The target was a plasmid stabilization protein from unclassified Nitrospirota: MGGLSPYRLTYSQVCRSLIKKLHSKIKPALKNEIERLSATPFLGKPLIEEFEGFHSLPYRRYRIIYRVNNQEKVVEIHFVGHRKDFYEDFRKLLKGGFK

The starting antibody Fv, numbered sequentially along each chain: VH: DVQLQESGPSLVKPSQTLSLTCSVTGDSVTSGKLSWIRKFPGNRLEYMGYVLLIVLEEYNPSLKSRISITRDTSKNQYYLDLNSVTTEDTATYYCANGPGRYWGQGTLVTVSA VL: DIVLTQSPATLSVTPGNSVSLSCRASQSLGIALHWYQQKSHESPRLLIKALGKLASGIPSRFSGSGSGTDFTLSINSVETEDFGMYFCQQTSFYPYTFGGGTKLEIK

Modelled complex:
């Protein structure tokens, strides 16, 4: 606890779409892993370069990209992708071209 | 090599909009994270916000109702607009590459009646 | 907001001696703690990225370390060009915040 209130979670529309497409056995476990960020927002590794300020939480072959907004007390879940591709796919999303 | 240079007025009256331009050479304004940071008298630095690639922009919540960061890809420039300024907005304003590798020279903006 | 407290506020040193500058965070940061130098009438200059990664062109006499809430910038054998302001910055939590700075000056 440490005297801190848990962070709320928010999901981007793109992230909700991506999670919806996951296999039915993977979705609950991935959501449970994400929900750990509510109490421990730094479980994930920080991203570098232009994505500095975002973090990557691993779950099996997936990576969850998120940011911790301390003023709103929110962990913002921005993206879910395969570990091999997530960095470039997130870049494509932010260039307006991800499909 | 990447260079950034701020331009705009050095004096702005209270209640007006402060508008600054960052001119970028050696890289595209759509290829990374482009930020505005300001330094108040007394050496306090404040991260104001950024634009990331094309679609993502984020502002310091303390400024969110007053700040806008935009860009013009044809001129390879990005801009700061800060509305309804007060004397407390007097600072040196810097544009910077998001990783902090490249900074403009800074421009002092004084807000005074 | 995350408060970064730098100490001391001013550090006087004779060139050739080594110094350490402290940055303490109001909560744990992980590795997203960075160091900048700013000399009079100049822009900030990135020294150290993500705790200990020297930025391009920065002399090896600069090093960074720390974990949790306690972080240190070390300068071995201070040179005359090293005098100026030093700021830590965190990018673990939004909004990003800077420390109040340490002024390094000649003794």
């Amino acid at each position: 606890m440490g005297g801190l209130s848990p962070y709320r979670l928010t999901y981007s529309q793109v992230c909700r779409s991506l999670i919806k497409k996951l296999h039915s056995k993977i979705k609950p476990a991935l959501k449970n892993e994400i929900e750990r960020l509510s109490a421990t927002p730094f479980l994930g590794k920080p991203l570098i370069e232009e994505f500095e300020g975002f973090h990557s939480l691993p779950y099996r072959r997936y990576r969850i990209i998120y940011r911790v907004n301390n003023q709103e007390k929110v962990v913002e879940i921005h993206f879910v992708g395969h570990r091999k591709d997530f960095y470039e796919d997130f870049r494509k999303l932010l260039k307006g071209g991800f499909k | 090599d990447v260079q950034l240079q701020e331009s705009g007025p050095s004096l702005v009256k209270p209640s007006q909009t402060l508008s600054l331009t960052c001119s970028v050479t050696g890289d595209s304004v759509t290829s990374g994270k482009l930020s505005w940071i300001r330094k108040f008298p007394g050496n306090r630095l404040e991260y104001m916000g950024y634009v990331l690639l094309i679609v993502l922009e984020e502002y310091n919540p303390s400024l969110k109702s007053r700040i806008s960061i935009t860009r013009d890809t044809s001129k390879n420039q990005y801009y700061l607009d800060l509305n309804s300024v007060t004397t407390e907005d007097t600072a040196t304003y810097y544009c910077a590459n998001g990783p902090g590798r490249y900074w403009g020279q800074g421009t002092l903006v004084t807000v005074s009646a | 907001d995350i408060v970064l407290t730098q100490s001391p506020a001013t550090l006087s040193v004779t060139p050739g001696n080594s110094v350490s500058l402290s940055c303490r965070a109001s909560q744990s940061l992980g590795i997203a703690l960075h160091w900048y130098q700013q000399k009079s009438h100049e822009s900030p200059r990135l020294l150290i990225k993500a705790l200990g990664k020297l930025a391009s062109g920065i002399p090896s006499r600069f090093s960074g370390s720390g974990s949790g809430t306690d972080f240190t910038l070390s300068i071995n054998s201070v040179e005359t060009e090293d005098f100026g302001m030093y700021f830590c910055q965190q990018t673990s939590f939004y909004p990003y915040t800077f420390g109040g700075g340490t002024k390094l000056e000649i003794k």

All structures and changes in binding described here were predicted, not measured.

The first candidate carried light His34Tyr and light Tyr94Leu. In the starting design, which served as the parent, light His34 in CDR-L1 hydrogen-bonded to target Glu52, while light Tyr94 in CDR-L3 lay against target Arg67 and paired its backbone with target Val68 and Asn70. The predicted binding outlook was negative, and the parent stayed. The leucine kept the backbone pairing, but the new tyrosine merely rested against target Glu52, which also lost its salt bridge to light Lys49 and its hydrogen bond to light Thr91. The larger ring probably disturbed this polar cluster, although neither edit was tested alone.

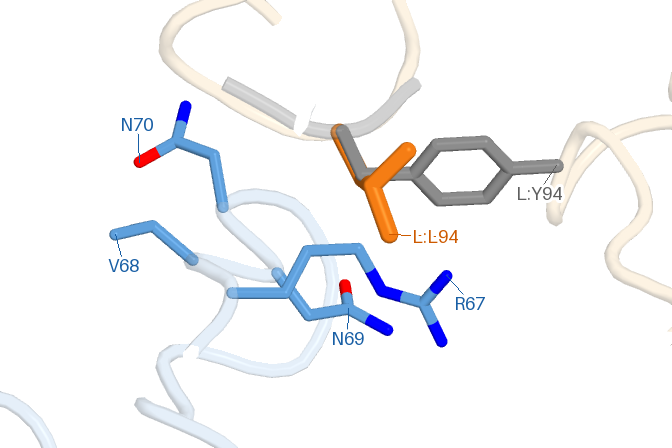
Light Tyr94Leu beside target Arg67, Val68, Asn69 and Asn70, with the old side chain gray, the new one orange and the target's residues blue. Here and below, any dashes link polar atoms that lie close in one sampled model; the text follows the consensus of the predictions, so the two can differ.

Next came heavy Ile54Glu and Val55Thr in CDR-H2. Both original residues made main-chain hydrogen bonds with target Leu94, with the isoleucine leaning on target Lys95 and the valine on Leu94 itself. Predicted affinity rose, and this candidate became the parent. Those contacts survived, and the threonine added a hydrogen bond to the backbone of target Leu94. Threonine offers a hydroxyl on nearly the same shape as valine, a plausible source of the gain, though the glutamate may have contributed.

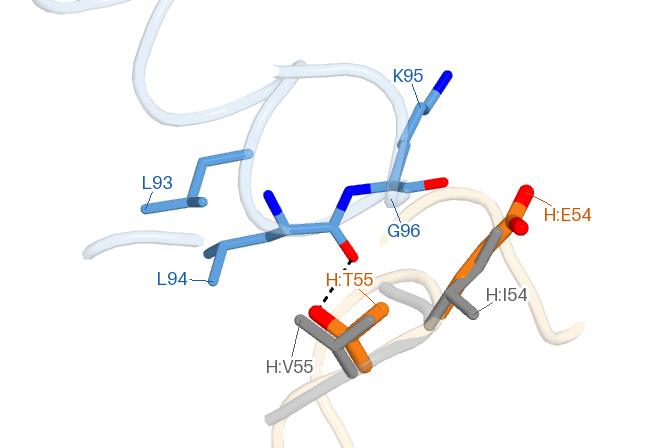
Heavy Ile54Glu and Val55Thr alongside target Leu93, Leu94, Lys95 and Gly96.

Heavy Leu52Pro replaced a CDR-H2 leucine nestled against target Glu50, Phe51 and Leu94. When it was modeled, the complex was strongly destabilized, and the edit was dropped. The proline made no lasting contact, heavy Leu53 came away from target Phe51 and Arg91, and heavy Thr55 lost its main-chain pairing with target Leu94. Proline probably both removed a hydrophobic anchor and distorted the loop.

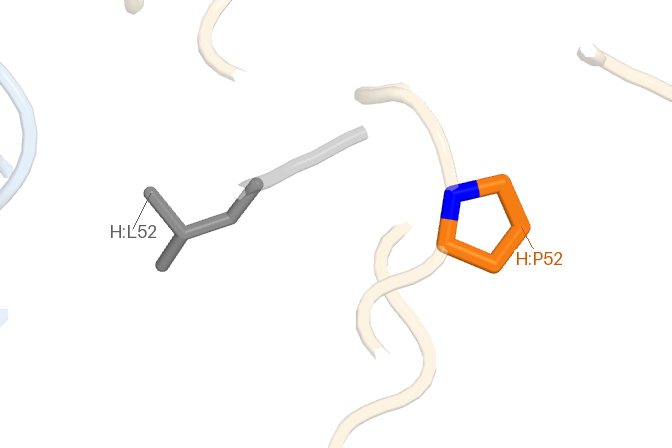
Heavy Leu52Pro, with the old binder laid onto the new pose and no target residue near enough to draw.

Heavy Thr55Ile exchanged the threonine that touched target Leu94 and hydrogen-bonded to its backbone. The swap was predicted to leave the Fv a weaker binder, so threonine stayed. Isoleucine preserved the packing and the main-chain pairing but could not supply the side-chain hydrogen bond, which suggested that the hydroxyl was what mattered.

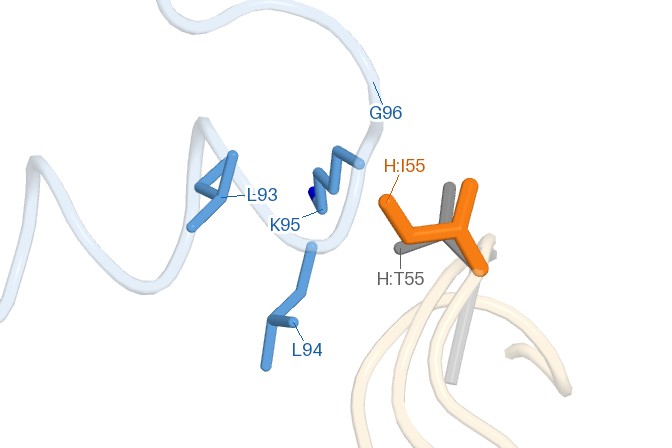
Heavy Thr55Ile next to target Leu93, Leu94, Lys95 and Gly96.

Another candidate combined heavy Lys33His and Glu58Gln. The CDR-H1 lysine lay along target Glu50 and bonded to the backbone of target Glu52, and the CDR-H2 glutamate formed a salt bridge with target Arg67. What followed for computed binding was impairment, and neither edit was kept. The histidine bonded to the backbone of target Glu50 instead, and the glutamine touched target Arg67 without the charge pairing. The bridge from light Lys49 to target Glu52 also disappeared. Giving up charges that complemented the target was the likely cost, but it could not be apportioned between the edits.

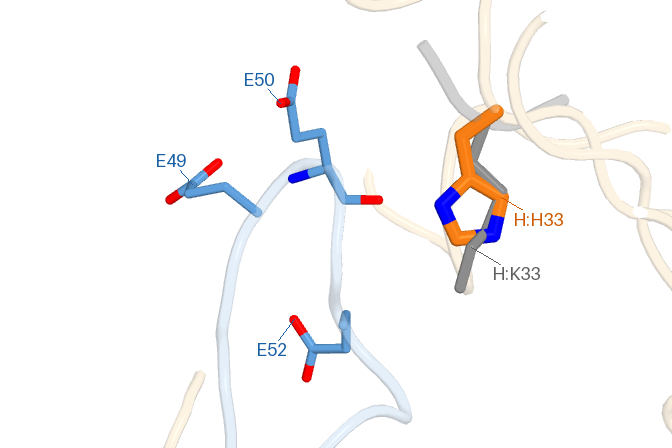
Heavy Lys33His among target Glu49, Glu50 and Glu52.

Light Tyr94Thr removed a ring that now lay against target Arg67 and Asn69, at the position whose backbone paired with target Val68 and Asn70. The modeled complex was stabilized, and this candidate became the parent. Threonine retained the backbone pairing and the contact with target Arg67, so the ring appeared dispensable. Its branched side chain may suit an extended backbone, but nothing new formed, and the contacts did not explain the gain.

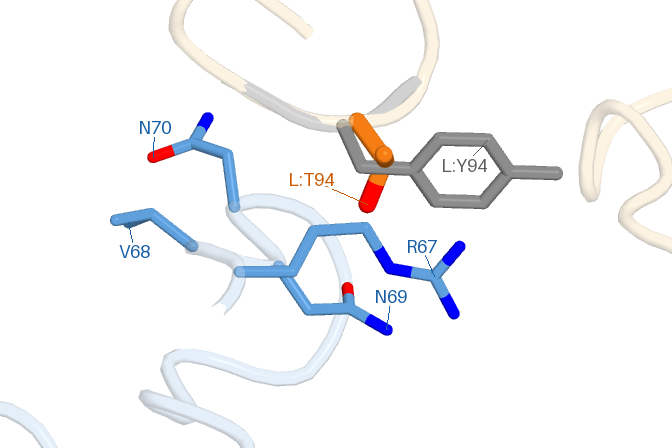
Light Tyr94Thr facing target Arg67, Val68, Asn69 and Asn70.

Heavy Gly32Ile was then paired with light Phe93Val. The CDR-H1 glycine only grazed target Glu50, whereas the CDR-L3 phenylalanine sat against target Phe42, Val68 and Asn70. The predicted outlook for binding was strongly negative, and the parent stood. The isoleucine now packed against target Glu50 and the valine reached the same partners as the ring had, so the contacts gave no clear explanation. Valine may have filled that hydrophobic patch poorly, or the heavy loop may have needed glycine's conformational freedom.

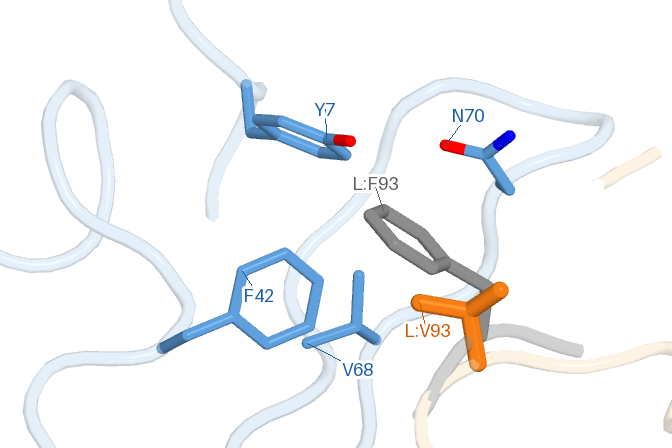
Light Phe93Val near target Tyr7, Phe42, Val68 and Asn70.

The next candidate carried heavy Leu53Tyr and light Gly30Ser. The CDR-H2 leucine touched target Phe51, Arg91, Leu94 and Lys95, and the CDR-L1 glycine just brushed target Phe42. Predicted affinity rose sharply, and both edits passed into the parent. The tyrosine kept the leucine's partners, reached target Glu50, and hydrogen-bonded to both that glutamate and target Arg91. The serine settled against target Phe42 and His55, hydrogen-bonding to the histidine. Each edit added polar bonds along with packing, so either or both could have driven the gain.

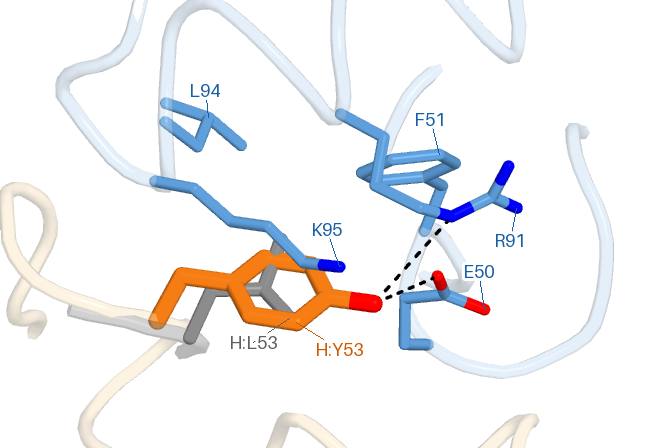
Heavy Leu53Tyr amid target Glu50, Phe51, Arg91, Leu94 and Lys95.

Heavy Glu54Gln and Leu56Met followed in CDR-H2. The glutamate paired its backbone with target Leu94 and leaned on target Lys95, while the leucine contacted target Phe54 and Leu94. The swaps were predicted to leave an about equally good binder, and the parent was retained. Both replacements reproduced the old contacts, suggesting that the charge at heavy position 54 mattered little.

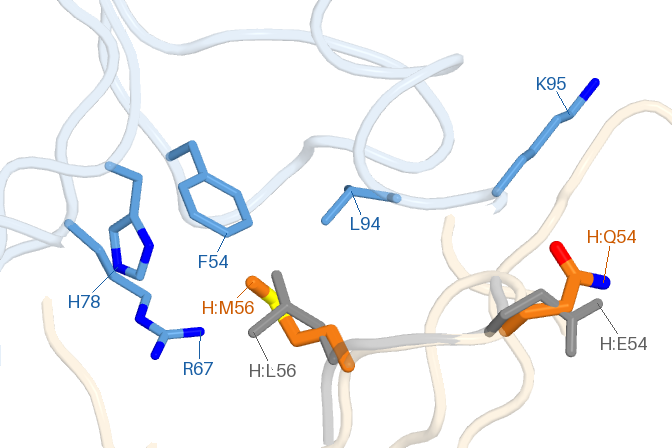
Heavy Glu54Gln and Leu56Met with target Phe54, Arg67, His78, Leu94 and Lys95.

Light Ile31Leu and Phe93Trp altered the CDR-L1 isoleucine resting on target Pro46 and the ring against target Phe42, Val68 and Asn70. The computed consequence was impaired binding, and the candidate was set aside. The leucine still met target Pro46, and the tryptophan kept the old partners while extending to target Tyr7. The added contact did not account for a loss, though the bulkier indole may have fitted less comfortably.

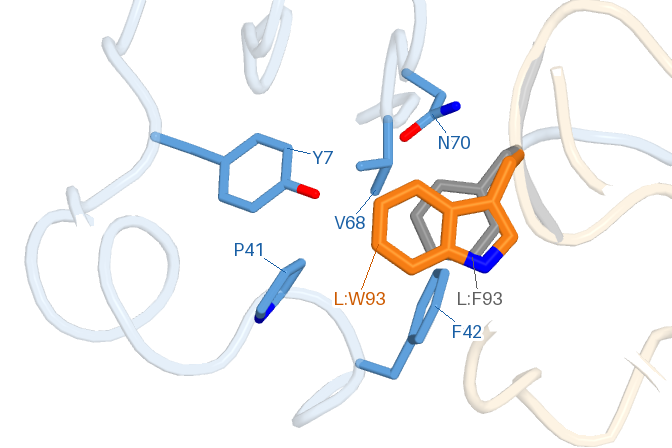
Light Phe93Trp beside target Tyr7, Pro41, Phe42, Val68 and Asn70.

Heavy Tyr53Gln and light Ser30Trp replaced the tyrosine bonded to target Glu50 and Arg91 and the serine bonded to target His55. The modeled binding outlook was strongly negative, and the parent stayed. The Fv shifted on the target, with the glutamine meeting target Phe98 and the backbone of target Leu94, and the tryptophan lying on target Lys45 and Pro46. Heavy Lys33 and Leu52 both left target Glu50. Losing a ring at one site, crowding the other, or both probably unseated the binder.

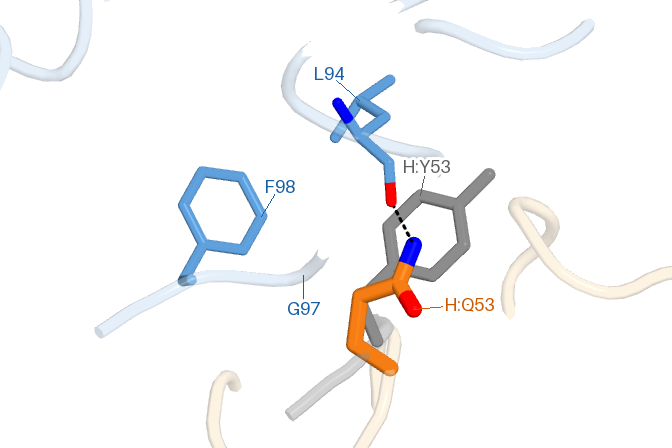
Heavy Tyr53Gln near target Leu94, Gly97 and Phe98, with the old binder laid onto the new pose.

Light Ser28Gly and Phe93Tyr changed a CDR-L1 serine that scarcely reached target Phe42 and the phenylalanine on target Phe42, Val68 and Asn70. Predicted affinity stayed about level, so neither edit was carried forward. The glycine remained peripheral, the tyrosine kept the ring's contacts and added target Tyr7, and light Gln27 gained a hydrogen bond to target Asn70. The patch seemed to accept a ring of similar size, with no evident benefit from the hydroxyl.

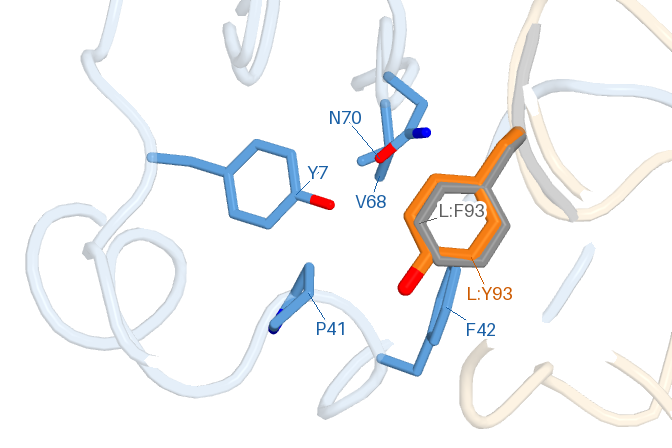
Light Phe93Tyr with target Tyr7, Pro41, Phe42, Val68 and Asn70.

Light Thr91Ala trimmed a CDR-L3 threonine that, in this parent, touched and hydrogen-bonded to target Glu52. In the model the complex was destabilized, and threonine was kept. Alanine still touched the glutamate but offered it no hydroxyl, and a bond regained between light Tyr96 and the backbone of target Glu52 apparently did not compensate. A carboxylate at an interface generally needs donors to replace the water it gives up.

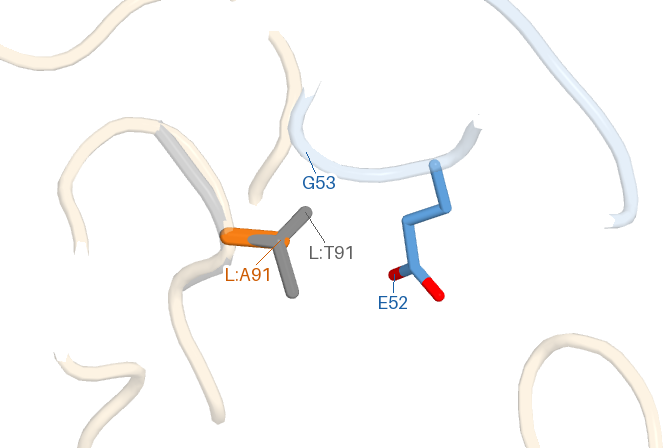
Light Thr91Ala next to target Glu52 and Gly53.

Heavy Leu56Ser was combined with light Ile31Leu, where the old leucine contacted target Phe54 and Leu94 and the isoleucine target Pro46. The resulting Fv was predicted to bind about equally well, and the parent was unchanged. The serine made only glancing contact with target Leu94, while the new leucine stayed on target Pro46. Unless the edits offset each other, packing at heavy position 56 contributed little, and light Phe93Trp was the likelier cause of the earlier loss alongside light Ile31Leu.

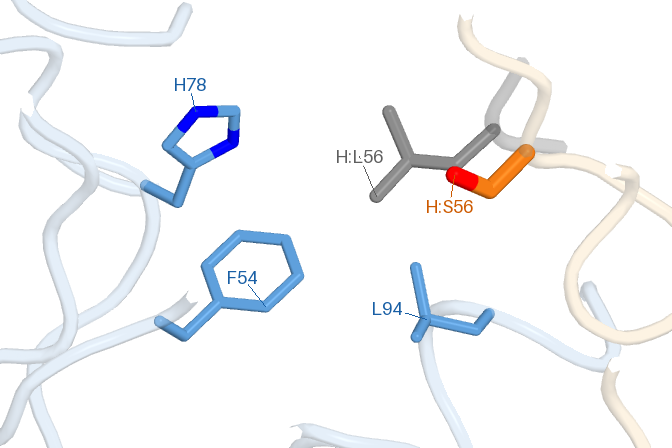
Heavy Leu56Ser near target Phe54, His78 and Leu94.

Heavy Glu54Phe and Thr55Trp put aromatic rings at the positions paired with the backbone of target Leu94, where the glutamate also touched target Lys95. What followed was a large predicted impairment of binding, and the edits were discarded. The main-chain bonds and packing persisted, but the threonine's side-chain hydrogen bond was gone. That echoed heavy Thr55Ile, and the difficulty of accommodating adjacent bulky rings may have deepened the loss.

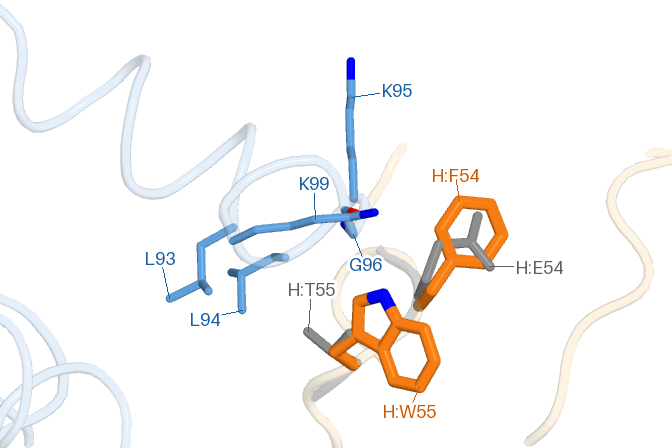
Heavy Glu54Phe and Thr55Trp alongside target Leu93, Leu94, Lys95, Gly96 and Lys99.

The best design overall carried heavy Leu53Tyr, Ile54Glu and Val55Thr with light Gly30Ser and Tyr94Thr. Its interface was confidently modeled, and it was predicted to bind far better than the starting Fv.

Its sequence was: VH: DVQLQESGPSLVKPSQTLSLTCSVTGDSVTSGKLSWIRKFPGNRLEYMGYVLYETLEEYNPSLKSRISITRDTSKNQYYLDLNSVTTEDTATYYCANGPGRYWGQGTLVTVSA VL: DIVLTQSPATLSVTPGNSVSLSCRASQSLSIALHWYQQKSHESPRLLIKALGKLASGIPSRFSGSGSGTDFTLSINSVETEDFGMYFCQQTSFTPYTFGGGTKLEIK

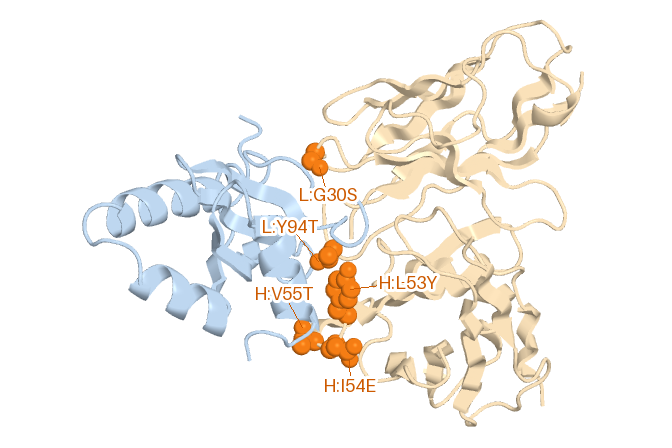
The whole final complex, with the target pale blue, the binder pale orange and the side chains that differ from the start as orange spheres.

The predictions favored a CDR-H2 held against target Glu50, Phe51, Arg91 and Leu94 by a hydrophobic heavy Leu52, a hydrogen-bonding ring at heavy Tyr53 and a small hydroxyl-bearing heavy Thr55. They also favored complementary partners for the target's charges: heavy Lys33 by target Glu50, heavy Glu58 against target Arg67, and light His34, Lys49 and Thr91 around target Glu52. Near target Phe42 they preferred a small polar light Ser30 and phenylalanine or tyrosine at light position 93, with a compact light Thr94 pairing its backbone with target Val68 and Asn70.

Heavy position 56 appeared tolerant, as did heavy 54 and light 31 for conservative edits. The changes to avoid were proline at heavy 52 and loss of the hydroxyl at heavy 55 or light 91. On the less certain evidence of paired edits, the predictions also disfavored removing complementary charges, shrinking or greatly enlarging light Phe93, and placing bulky side chains at heavy 32, 54 and 55 or light 30 and 34.